The starting design is a 65-residue minibinder modelled against a peptidyl-prolyl cis-trans isomerase from Alphaproteobacteria.

Target sequence: MTTDSAAFLERVRAQPGVEAFASGLLVERLSLGADQTLPRPEASASVLVHYEGKLADGSIFDSSFARNSPAEFPLNAVVKGFSEAIQQMRPGDEIVATFPHELGYGAAGRPPVIPQSAPLQFRILLLSFFDKASGKRVGAA

Starting design: DDDDDEEPVRGTVPVRDGDREIRVAFSGYLNRRTGELTFLYERPSDDPDLSRRIREAAERFVERQ

Computed backbone of the complex, before any changes:
Amino acid sequence: MTTDSAAFLERVRAQPGVEAFASGLLVERLSLGADQTLPRPEASASVLVHYEGKLADGSIFDSSFARNSPAEFPLNAVVKGFSEAIQQMRPGDEIVATFPHELGYGAAGRPPVIPQSAPLQFRILLLSFFDKASGKRVGAA
Amino acid sequence: DDDDDEEPVRGTVPVRDGDREIRVAFSGYLNRRTGELTFLYERPSDDPDLSRRIREAAERFVERQ
């Protein structure tokens, strides 16, 4: 099956520039932020992002770009792959993150929109994050 | 079967996180026949109190639409 989850993940992993993590997360860096001395958000952070989520068949299930309005998420309340991917970013970075269902909605999915055992792909632009420990917002967008 | 009653819903809701109020994006779909809201992105096992507050805020937002 051409849309098989394992085959999809292997095609992405084989693409040039894709970094594979032990968790199964795959990251392609599209661009880097201007200040690479800024810290990365930790798992407890609240992040401000632009994002676009896709299924393996290329269908988009959500996009902040279409709304022209960035979204804020607490990283400890979103799916593991999305959280882990953003923790690899510094403000200003833009990536494509692809991950297996274990880092997403699992074997059950969230029918009808997210199928069972579905891998997810997100384009993510990290604008800024709030670091709870320091009480500071990092990044200016 | 009843997929025709599924309506995509999304929004941004204010939620308390410690001393801060954060704006939290949510996305999901509502089954108009049952009233059930299926949430995308939510993982209640990591921070169940925050996740509950987000879900409750999103449910109120959807009910007011």
């Amino acid at each position: 099956m051409t849309t098989d989850s394992a085959a999809f993940l292997e095609r992405v992993r084989a693409q040039p520039g894709v970094e594979a993590f032990a968790s199964g997360l795959l990251v392609e860096r599209l661009s880097l932020g201007a200040d690479q001395t800024l810290p990365r958000p930790e798992a407890s952070a609240s992040v401000l992002v632009h994002y676009e989520g896709k299924l393996a068949d290329g269908s988009i299930f959500d996009s902040s770009f279409a709304r022209n309005s960035p979204a804020e998420f607490p990283l400890n309340a979103v799916v593991k792959g999305f959280s882990e991917a953003i923790q690899q970013m510094r403000p200003g970075d833009e990536i494509v993150a692809t991950f297996p269902h274990e880092l997403g909605y699992g074997a059950a999915g969230r029918p009808p929109v997210i199928p069972q055992s579905a891998p997810l792909q997100f384009r993510i632009l990290l604008l800024s994050f709030f670091d709870k420990a320091s009480g500071k917002r990092v990044g200016a967008a | 079967d009843d997929d025709d009653d599924e309506e995509p819903v999304r929004g941004t809701v204010p939620v308390r996180d410690g001393d801060r109020e954060i704006r939290v994006a949510f996305s999901g779909y509502l089954n108009r026949r049952t009233g059930e809201l299926t949430f995308l992105y939510e993982r209640p096992s990591d921070d169940p109190d925050l996740s509950r507050r987000i879900r409750e805020a999103a449910e109120r937002f959807v009910e007011r639409q």

The binder's second strand runs alongside the target strand that carries Glu72, and binder Ala25 makes a backbone hydrogen bond to that residue. A binder loop places Tyr41 in an aromatic pocket lined by target Tyr51, Phe61, Phe73 and Phe122, while the binder's helix rests against target Pro74. All structures and binding outcomes here are computed predictions, not measurements.

## Leucine 50

What does L50W do in the binder's helix? The design ranks lower than the start. Leu50 lies against target Pro74, but with tryptophan the binder cannot be placed reliably on the target. The large ring may be too bulky for this spot, and leucine stays.

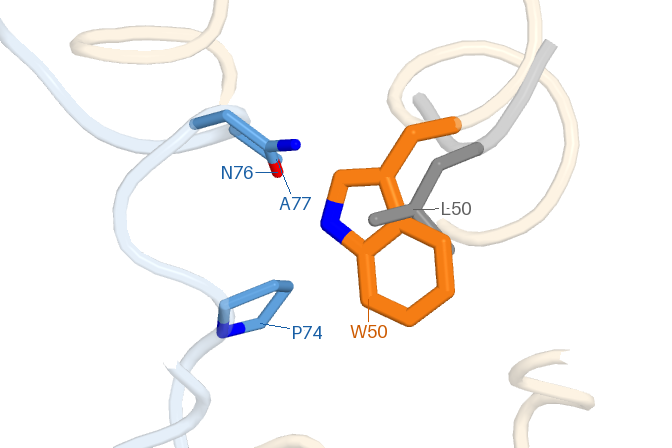
L50W is overlaid on the earlier pose near target Pro74, Asn76 and Ala77, with the old side chain gray, the new one orange and target residues blue. Each close-up shows one of several predicted models, with close polar atoms joined by dashes; a bond that most other predictions lack is treated as absent in the text.

## Arginine 10

How does R10W fare in the binder's first strand? It ranks about level with the start. Arg10 sits against target Arg67, bringing like charges together, and tryptophan keeps the contact without the charge. That repulsion seems to cost little, so the start stands.

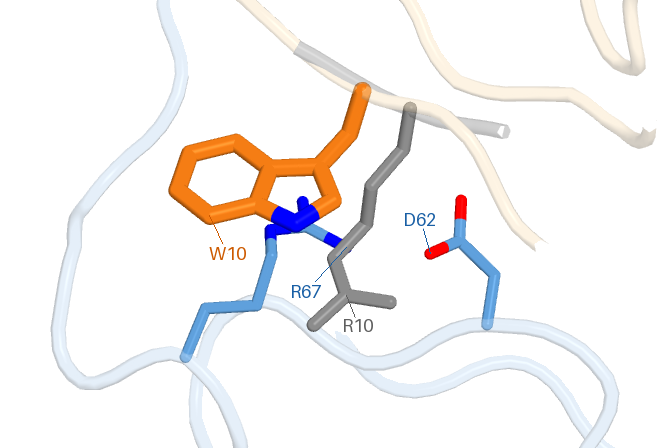
R10W is shown with target Asp62 and Arg67.

## Arginine 43

Does R43Y, in the binder's loop, change the ranking? Not appreciably. Arg43 lies along target Val78, Val79 and Lys80, whereas tyrosine leans on target Tyr105. One set of contacts appears to make up for the other, and arginine remains.

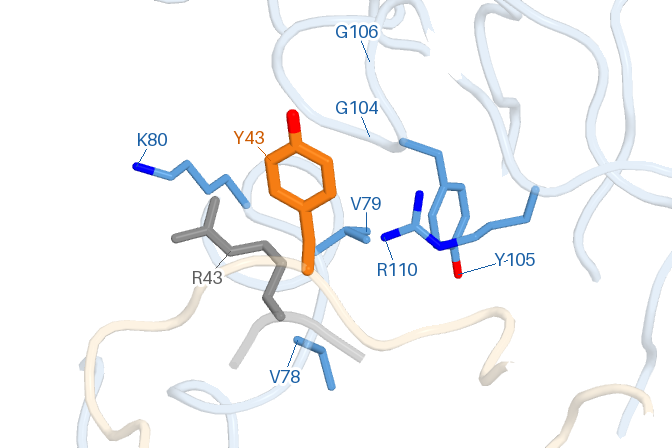
R43Y appears with target Val78, Val79, Lys80 and Tyr105.

## Aspartate 3

What comes of D3V, near the binder's amino terminus? The ranking holds steady. Asp3 only grazes target Pro112, and valine makes no lasting contact with the target. The position probably contributes little, and the substitution is set aside.

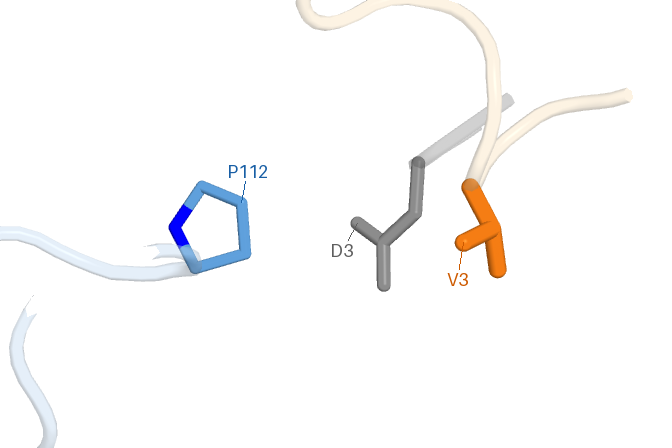
D3V is shown beside target Pro112.

## Threonine 38

Where does T38L, in the binder's third strand, leave the design? It ranks much as the start does. Thr38 rests against target Arg110, while leucine just brushes target Pro111 and Pro112. The larger hydrophobic group finds no snug site, and threonine stays.

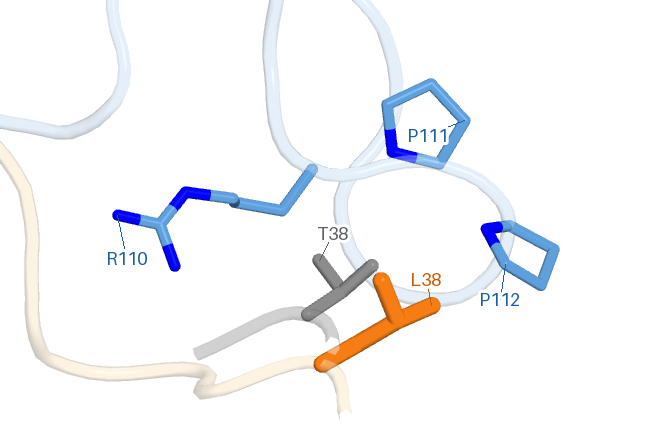
T38L appears with target Arg110, Pro111 and Pro112.

## Phenylalanine 39

What about F39E, next along that strand? This design ranks lower, and no dependable binding position is predicted for it. Phe39 has only glancing contact with target Tyr105 and Arg110, which does not explain the drop. The ring may support the binder's own fold, a role that suits a charged side chain poorly. Phenylalanine is retained.

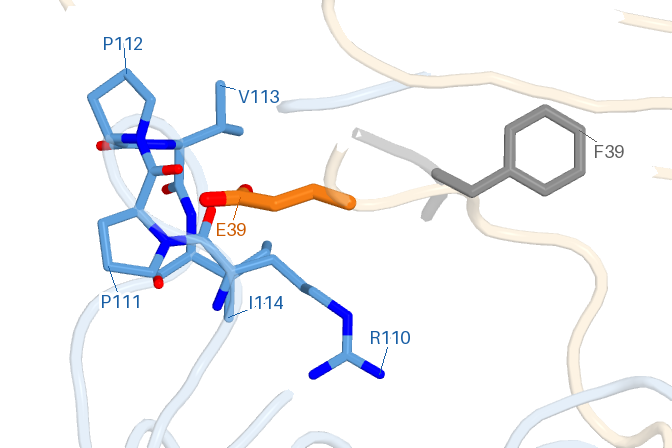
F39E is overlaid on the earlier pose, near target Arg110, Pro111, Pro112 and Val113.

## Alanine 25

How does A25S fare in the binder's second strand? It ranks higher than the start and becomes the best design so far. Serine keeps alanine's contacts with target Ala71 and Phe73 and its backbone bond to target Glu72. It also fits against Glu72 and adds a side-chain hydrogen bond to that residue's backbone. A target strand's exposed edge offers polar backbone groups, so a small hydroxyl plausibly reinforces the pairing.

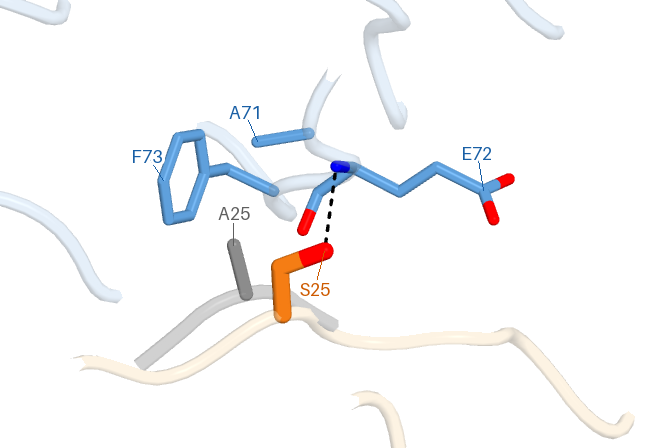
A25S is shown with target Ala71, Glu72 and Phe73.

## Tyrosine 41

With Ser25 in place, what does Y41L do in the binder's loop? The design ranks higher, making A25S/Y41L the best design so far. In the Ser25 design, Tyr41 touches target Tyr51 and hydrogen-bonds to target Asp62. Leucine gives up that bond but nestles among target Tyr51, Phe73, Phe82 and Phe122, keeping the backbone bonds to target Val79 and Tyr105. Binder Arg43 also gains a backbone bond to target Ala77. A compact, nonpolar side chain seems to suit this aromatic pocket better than a ring with a polar tip.

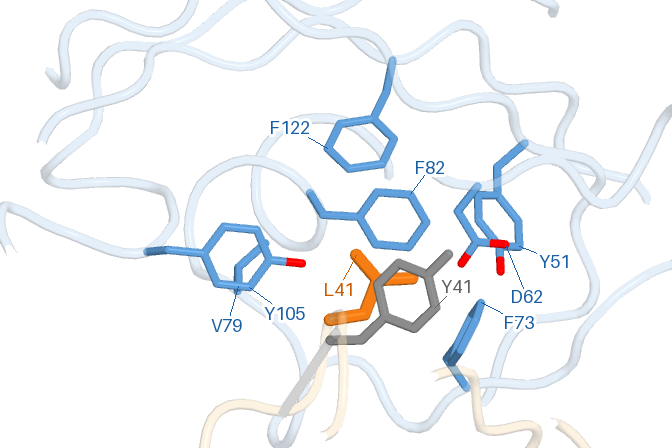
Y41L appears among target Tyr51, Asp62, Phe73, Phe82 and Phe122.

## Glutamate 42

Does E42D, at the neighboring loop position, make a difference? It ranks about even with the best design so far. Glu42 only skims target Ala77 and Arg110, and aspartate makes a backbone hydrogen bond to Arg110. Shortening the acid while keeping its charge brings no clear gain, so it is not adopted.

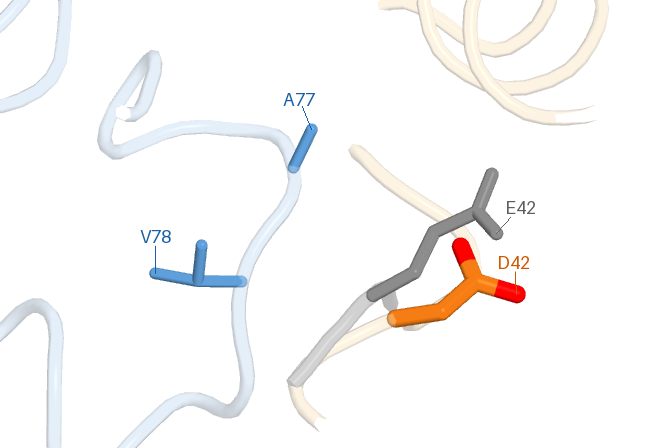
E42D is shown near target Ala77 and Val78.

## Arginine 10 again

What happens when R10E reverses a charge in the binder's first strand? The ranking is essentially unchanged. Glutamate turns the like-charge pairing with target Arg67 into a salt bridge, yet does no better than arginine. Together with the tryptophan result, this suggests that charge matters little here, perhaps because water screens it. Arg10 stays.

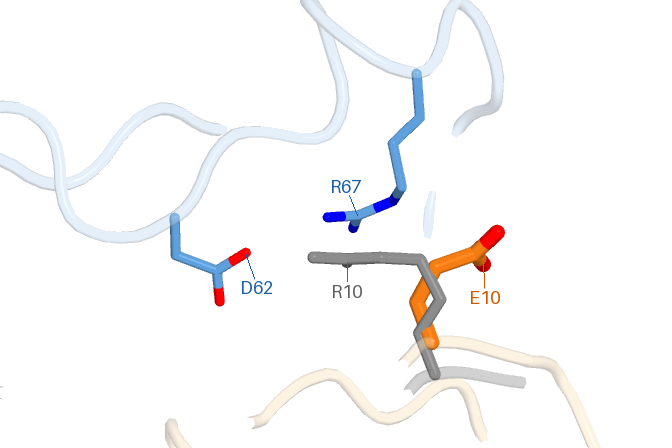
R10E appears with target Asp62 and Arg67.

## Serine 25

How does the binder respond to S25G? It ranks far lower than the best design so far. Glycine keeps the backbone bond to target Glu72 but loses serine's extra hydrogen bond and its close fit against target Ala71, Glu72 and Phe73. A salt bridge from binder Arg23 to Glu72 also goes. The lost side-chain contacts and glycine's flexibility probably weaken the strand pairing, and serine is kept.

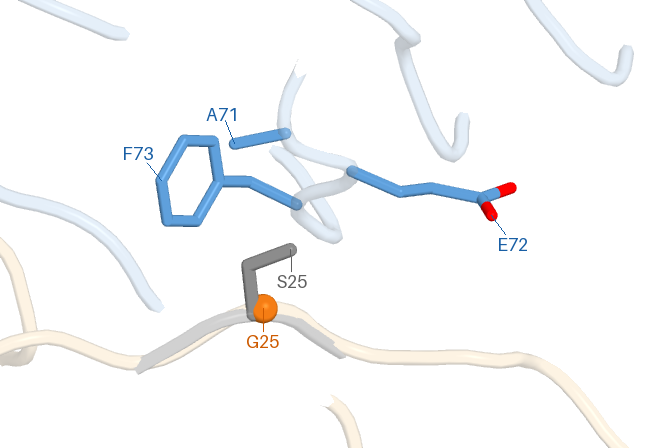
S25G is shown with target Ala71, Glu72 and Phe73.

## Serine 25 again

And S25D at the same position? This design ranks on a par with the serine version, which remains the best design so far. Aspartate touches target Ala71 and preserves both kinds of hydrogen bond to the backbone of target Glu72, although the Phe73 contact and binder Arg23's salt bridge disappear. Serine and aspartate share a short side chain that can bond to the target backbone. Alanine and glycine lack this ability, so it is likely the feature that counts.

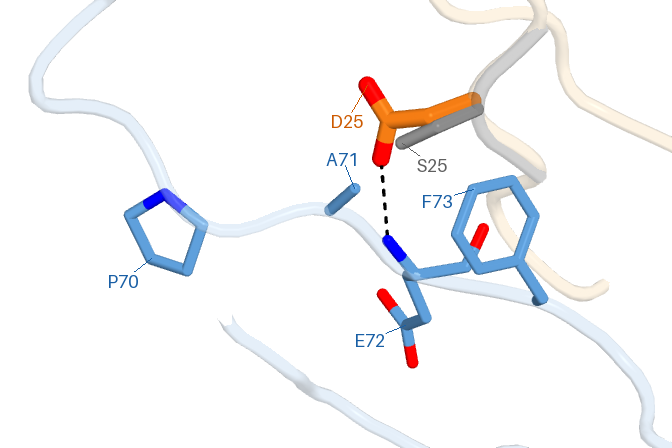
S25D appears with target Pro70, Ala71, Glu72 and Phe73.

## Arginine 23

What is the effect of R23G, also in the binder's second strand? The design ranks lower. Arg23 lies against target Glu72 and forms a salt bridge with it, while glycine makes only faint contact with target Ser46 and Glu72. Since S25D loses the same bridge without a net penalty, the missing side-chain bulk or a floppier strand may matter more than the charge. Arginine stays.

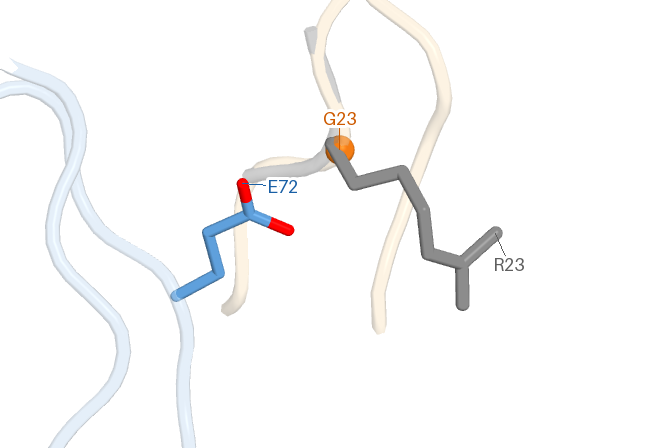
R23G is shown beside target Glu72.

## Glutamate 42 again

How does E42I fare in the binder's loop? It ranks far higher, and A25S/Y41L/E42I becomes the best design so far. Where glutamate hardly engages the target, isoleucine settles against target Phe73. Its neighbors gain too: binder Leu40 makes a backbone bond to target Tyr105, Leu41 reaches target Val79, and Arg43 leaves target Lys80 and meets Tyr105. A branched hydrophobic residue probably suits this nonpolar surface better than either acid and helps seat the whole loop.

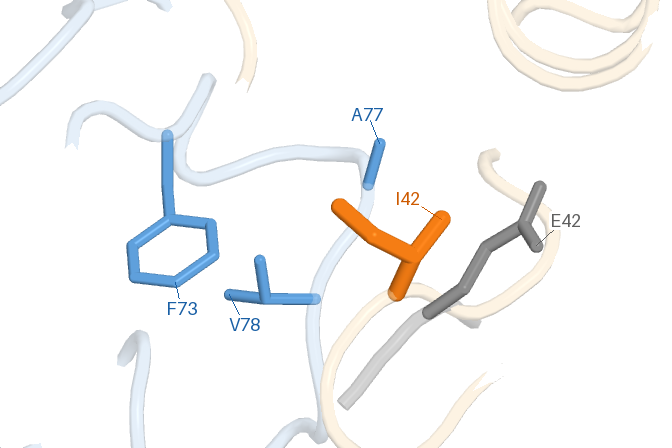
E42I appears with target Phe73, Ala77 and Val78.

## Isoleucine 42

What does I42M do at that position? The methionine design ranks lower than the isoleucine one. It touches more of the target, adding Pro74 and Ala77 to Phe73, but binder Leu41 shifts from target Val79 to Val78. Hydrophobicity alone is apparently not enough, and the longer, more flexible chain may hold the loop less well. Isoleucine is retained.

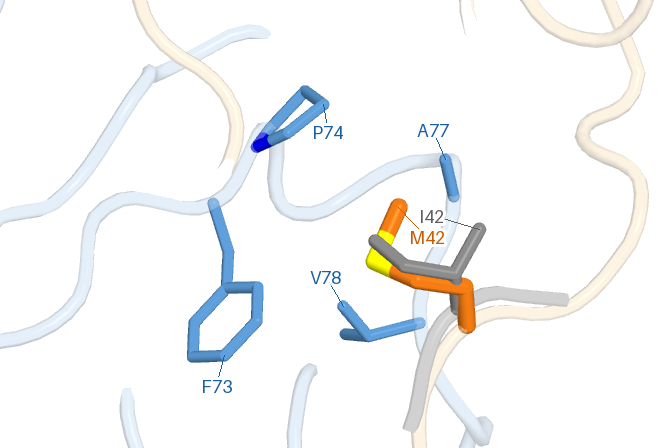
I42M is shown with target Phe73, Pro74, Ala77 and Val78.

## Serine 27

Does S27F, in the binder's second strand, move the ranking? Hardly at all. Serine hydrogen-bonds to target Asp62, whereas phenylalanine simply rests against it, and binder Arg10 gains a salt bridge to Asp62. These changes may offset one another, and Ser27 stays.

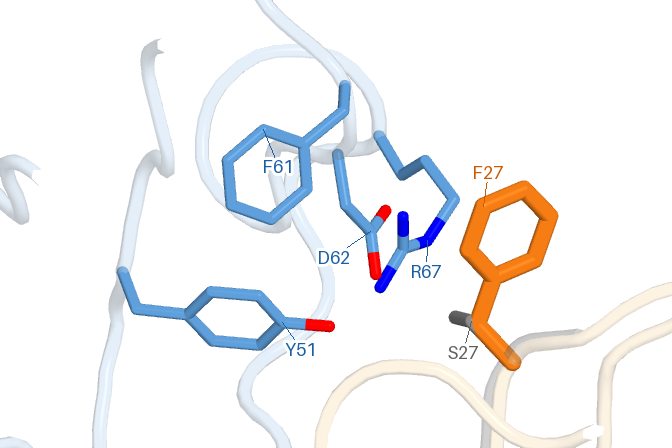
S27F appears with target Tyr51, Phe61, Asp62 and Arg67.

## Aspartate 46

What follows from D46E, farther along the binder's loop? The design ranks alongside the best so far. Both acids make only marginal contact with target Asn76, so the extra length changes little at the interface. Aspartate remains.

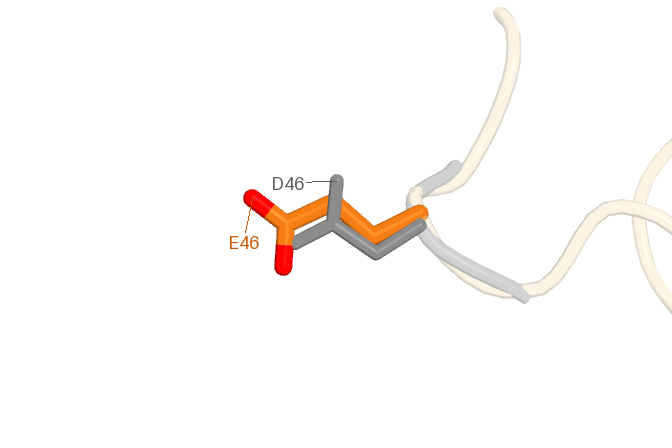
D46E is shown with no target residue close enough to be drawn.

## Arginine 43 again

How does R43Q fare in the binder's loop? Its ranking is about the same. Glutamine keeps the backbone bond to target Ala77 and the contacts with target Val78 and Val79, while exchanging contact with target Tyr105 for a hydrogen bond to target Arg110. As with tyrosine earlier, the positive charge seems dispensable, but nothing is gained and Arg43 stays.

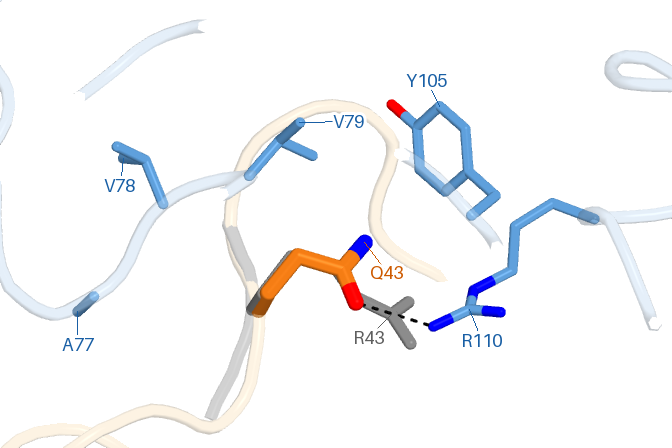
R43Q appears with target Ala77, Val78, Val79, Tyr105 and Arg110.

## Leucine 40

What does L40A do at the start of that loop? It ranks lower than the best design so far. Alanine still touches target Asp62 and keeps the backbone bond to target Tyr105, but it falls short of target Val113. Binder Leu41 also loses contact with target Val79. Leucine's bulk probably both covers Val113 and steadies its neighbor in the pocket, so it is kept.

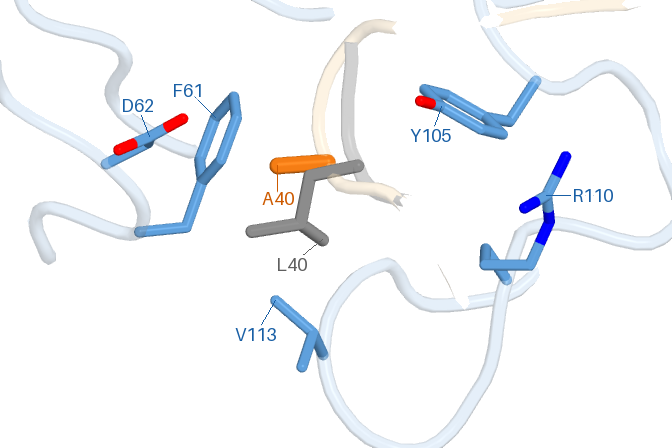
L40A is shown with target Phe61, Asp62, Tyr105, Arg110 and Val113.

## What the target favors

The best design overall is A25S/Y41L/E42I, which ranks far higher than the start and has a confidently predicted interface.

Final design: DDDDDEEPVRGTVPVRDGDREIRVSFSGYLNRRTGELTFLLIRPSDDPDLSRRIREAAERFVERQ

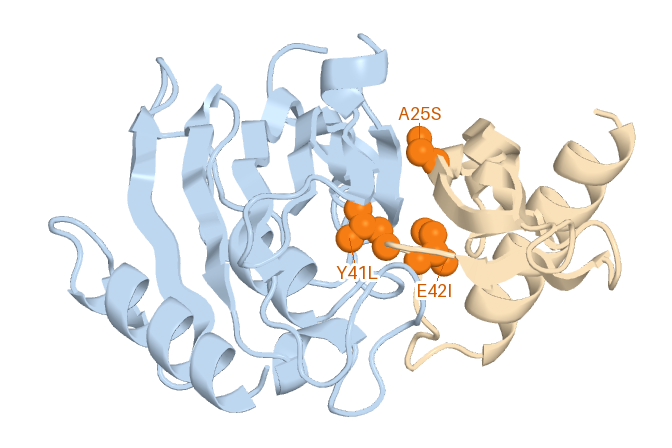
The whole final complex shows the target in pale blue and the binder in pale orange, with side chains that differ from the start as orange spheres.

The predictions favor a binder with two main anchors. One is a hydrophobic loop: leucine at binder position 41 in the pocket of target Tyr51, Phe73, Phe82 and Phe122, isoleucine at 42 against target Phe73, and leucine at 40 reaching target Val113. Backbone bonds to target Ala77, Val79 and Tyr105 hold this loop in place. Shape appears to matter, since leucine ranks above tyrosine at 41 and isoleucine above methionine at 42.

The other anchor is the strand paired with target Glu72. Here the predictions favor a short hydrogen-bonding side chain, serine or aspartate, at binder position 25, with arginine retained at 23.

Binder positions 3, 10, 27, 38, 43 and 46 tolerate the substitutions tried, with no predicted gain even from a new salt bridge. The predictions argue against glycine at binder positions 23 or 25, alanine at 40, an acid at 42, glutamate in place of Phe39 and tryptophan in place of Leu50.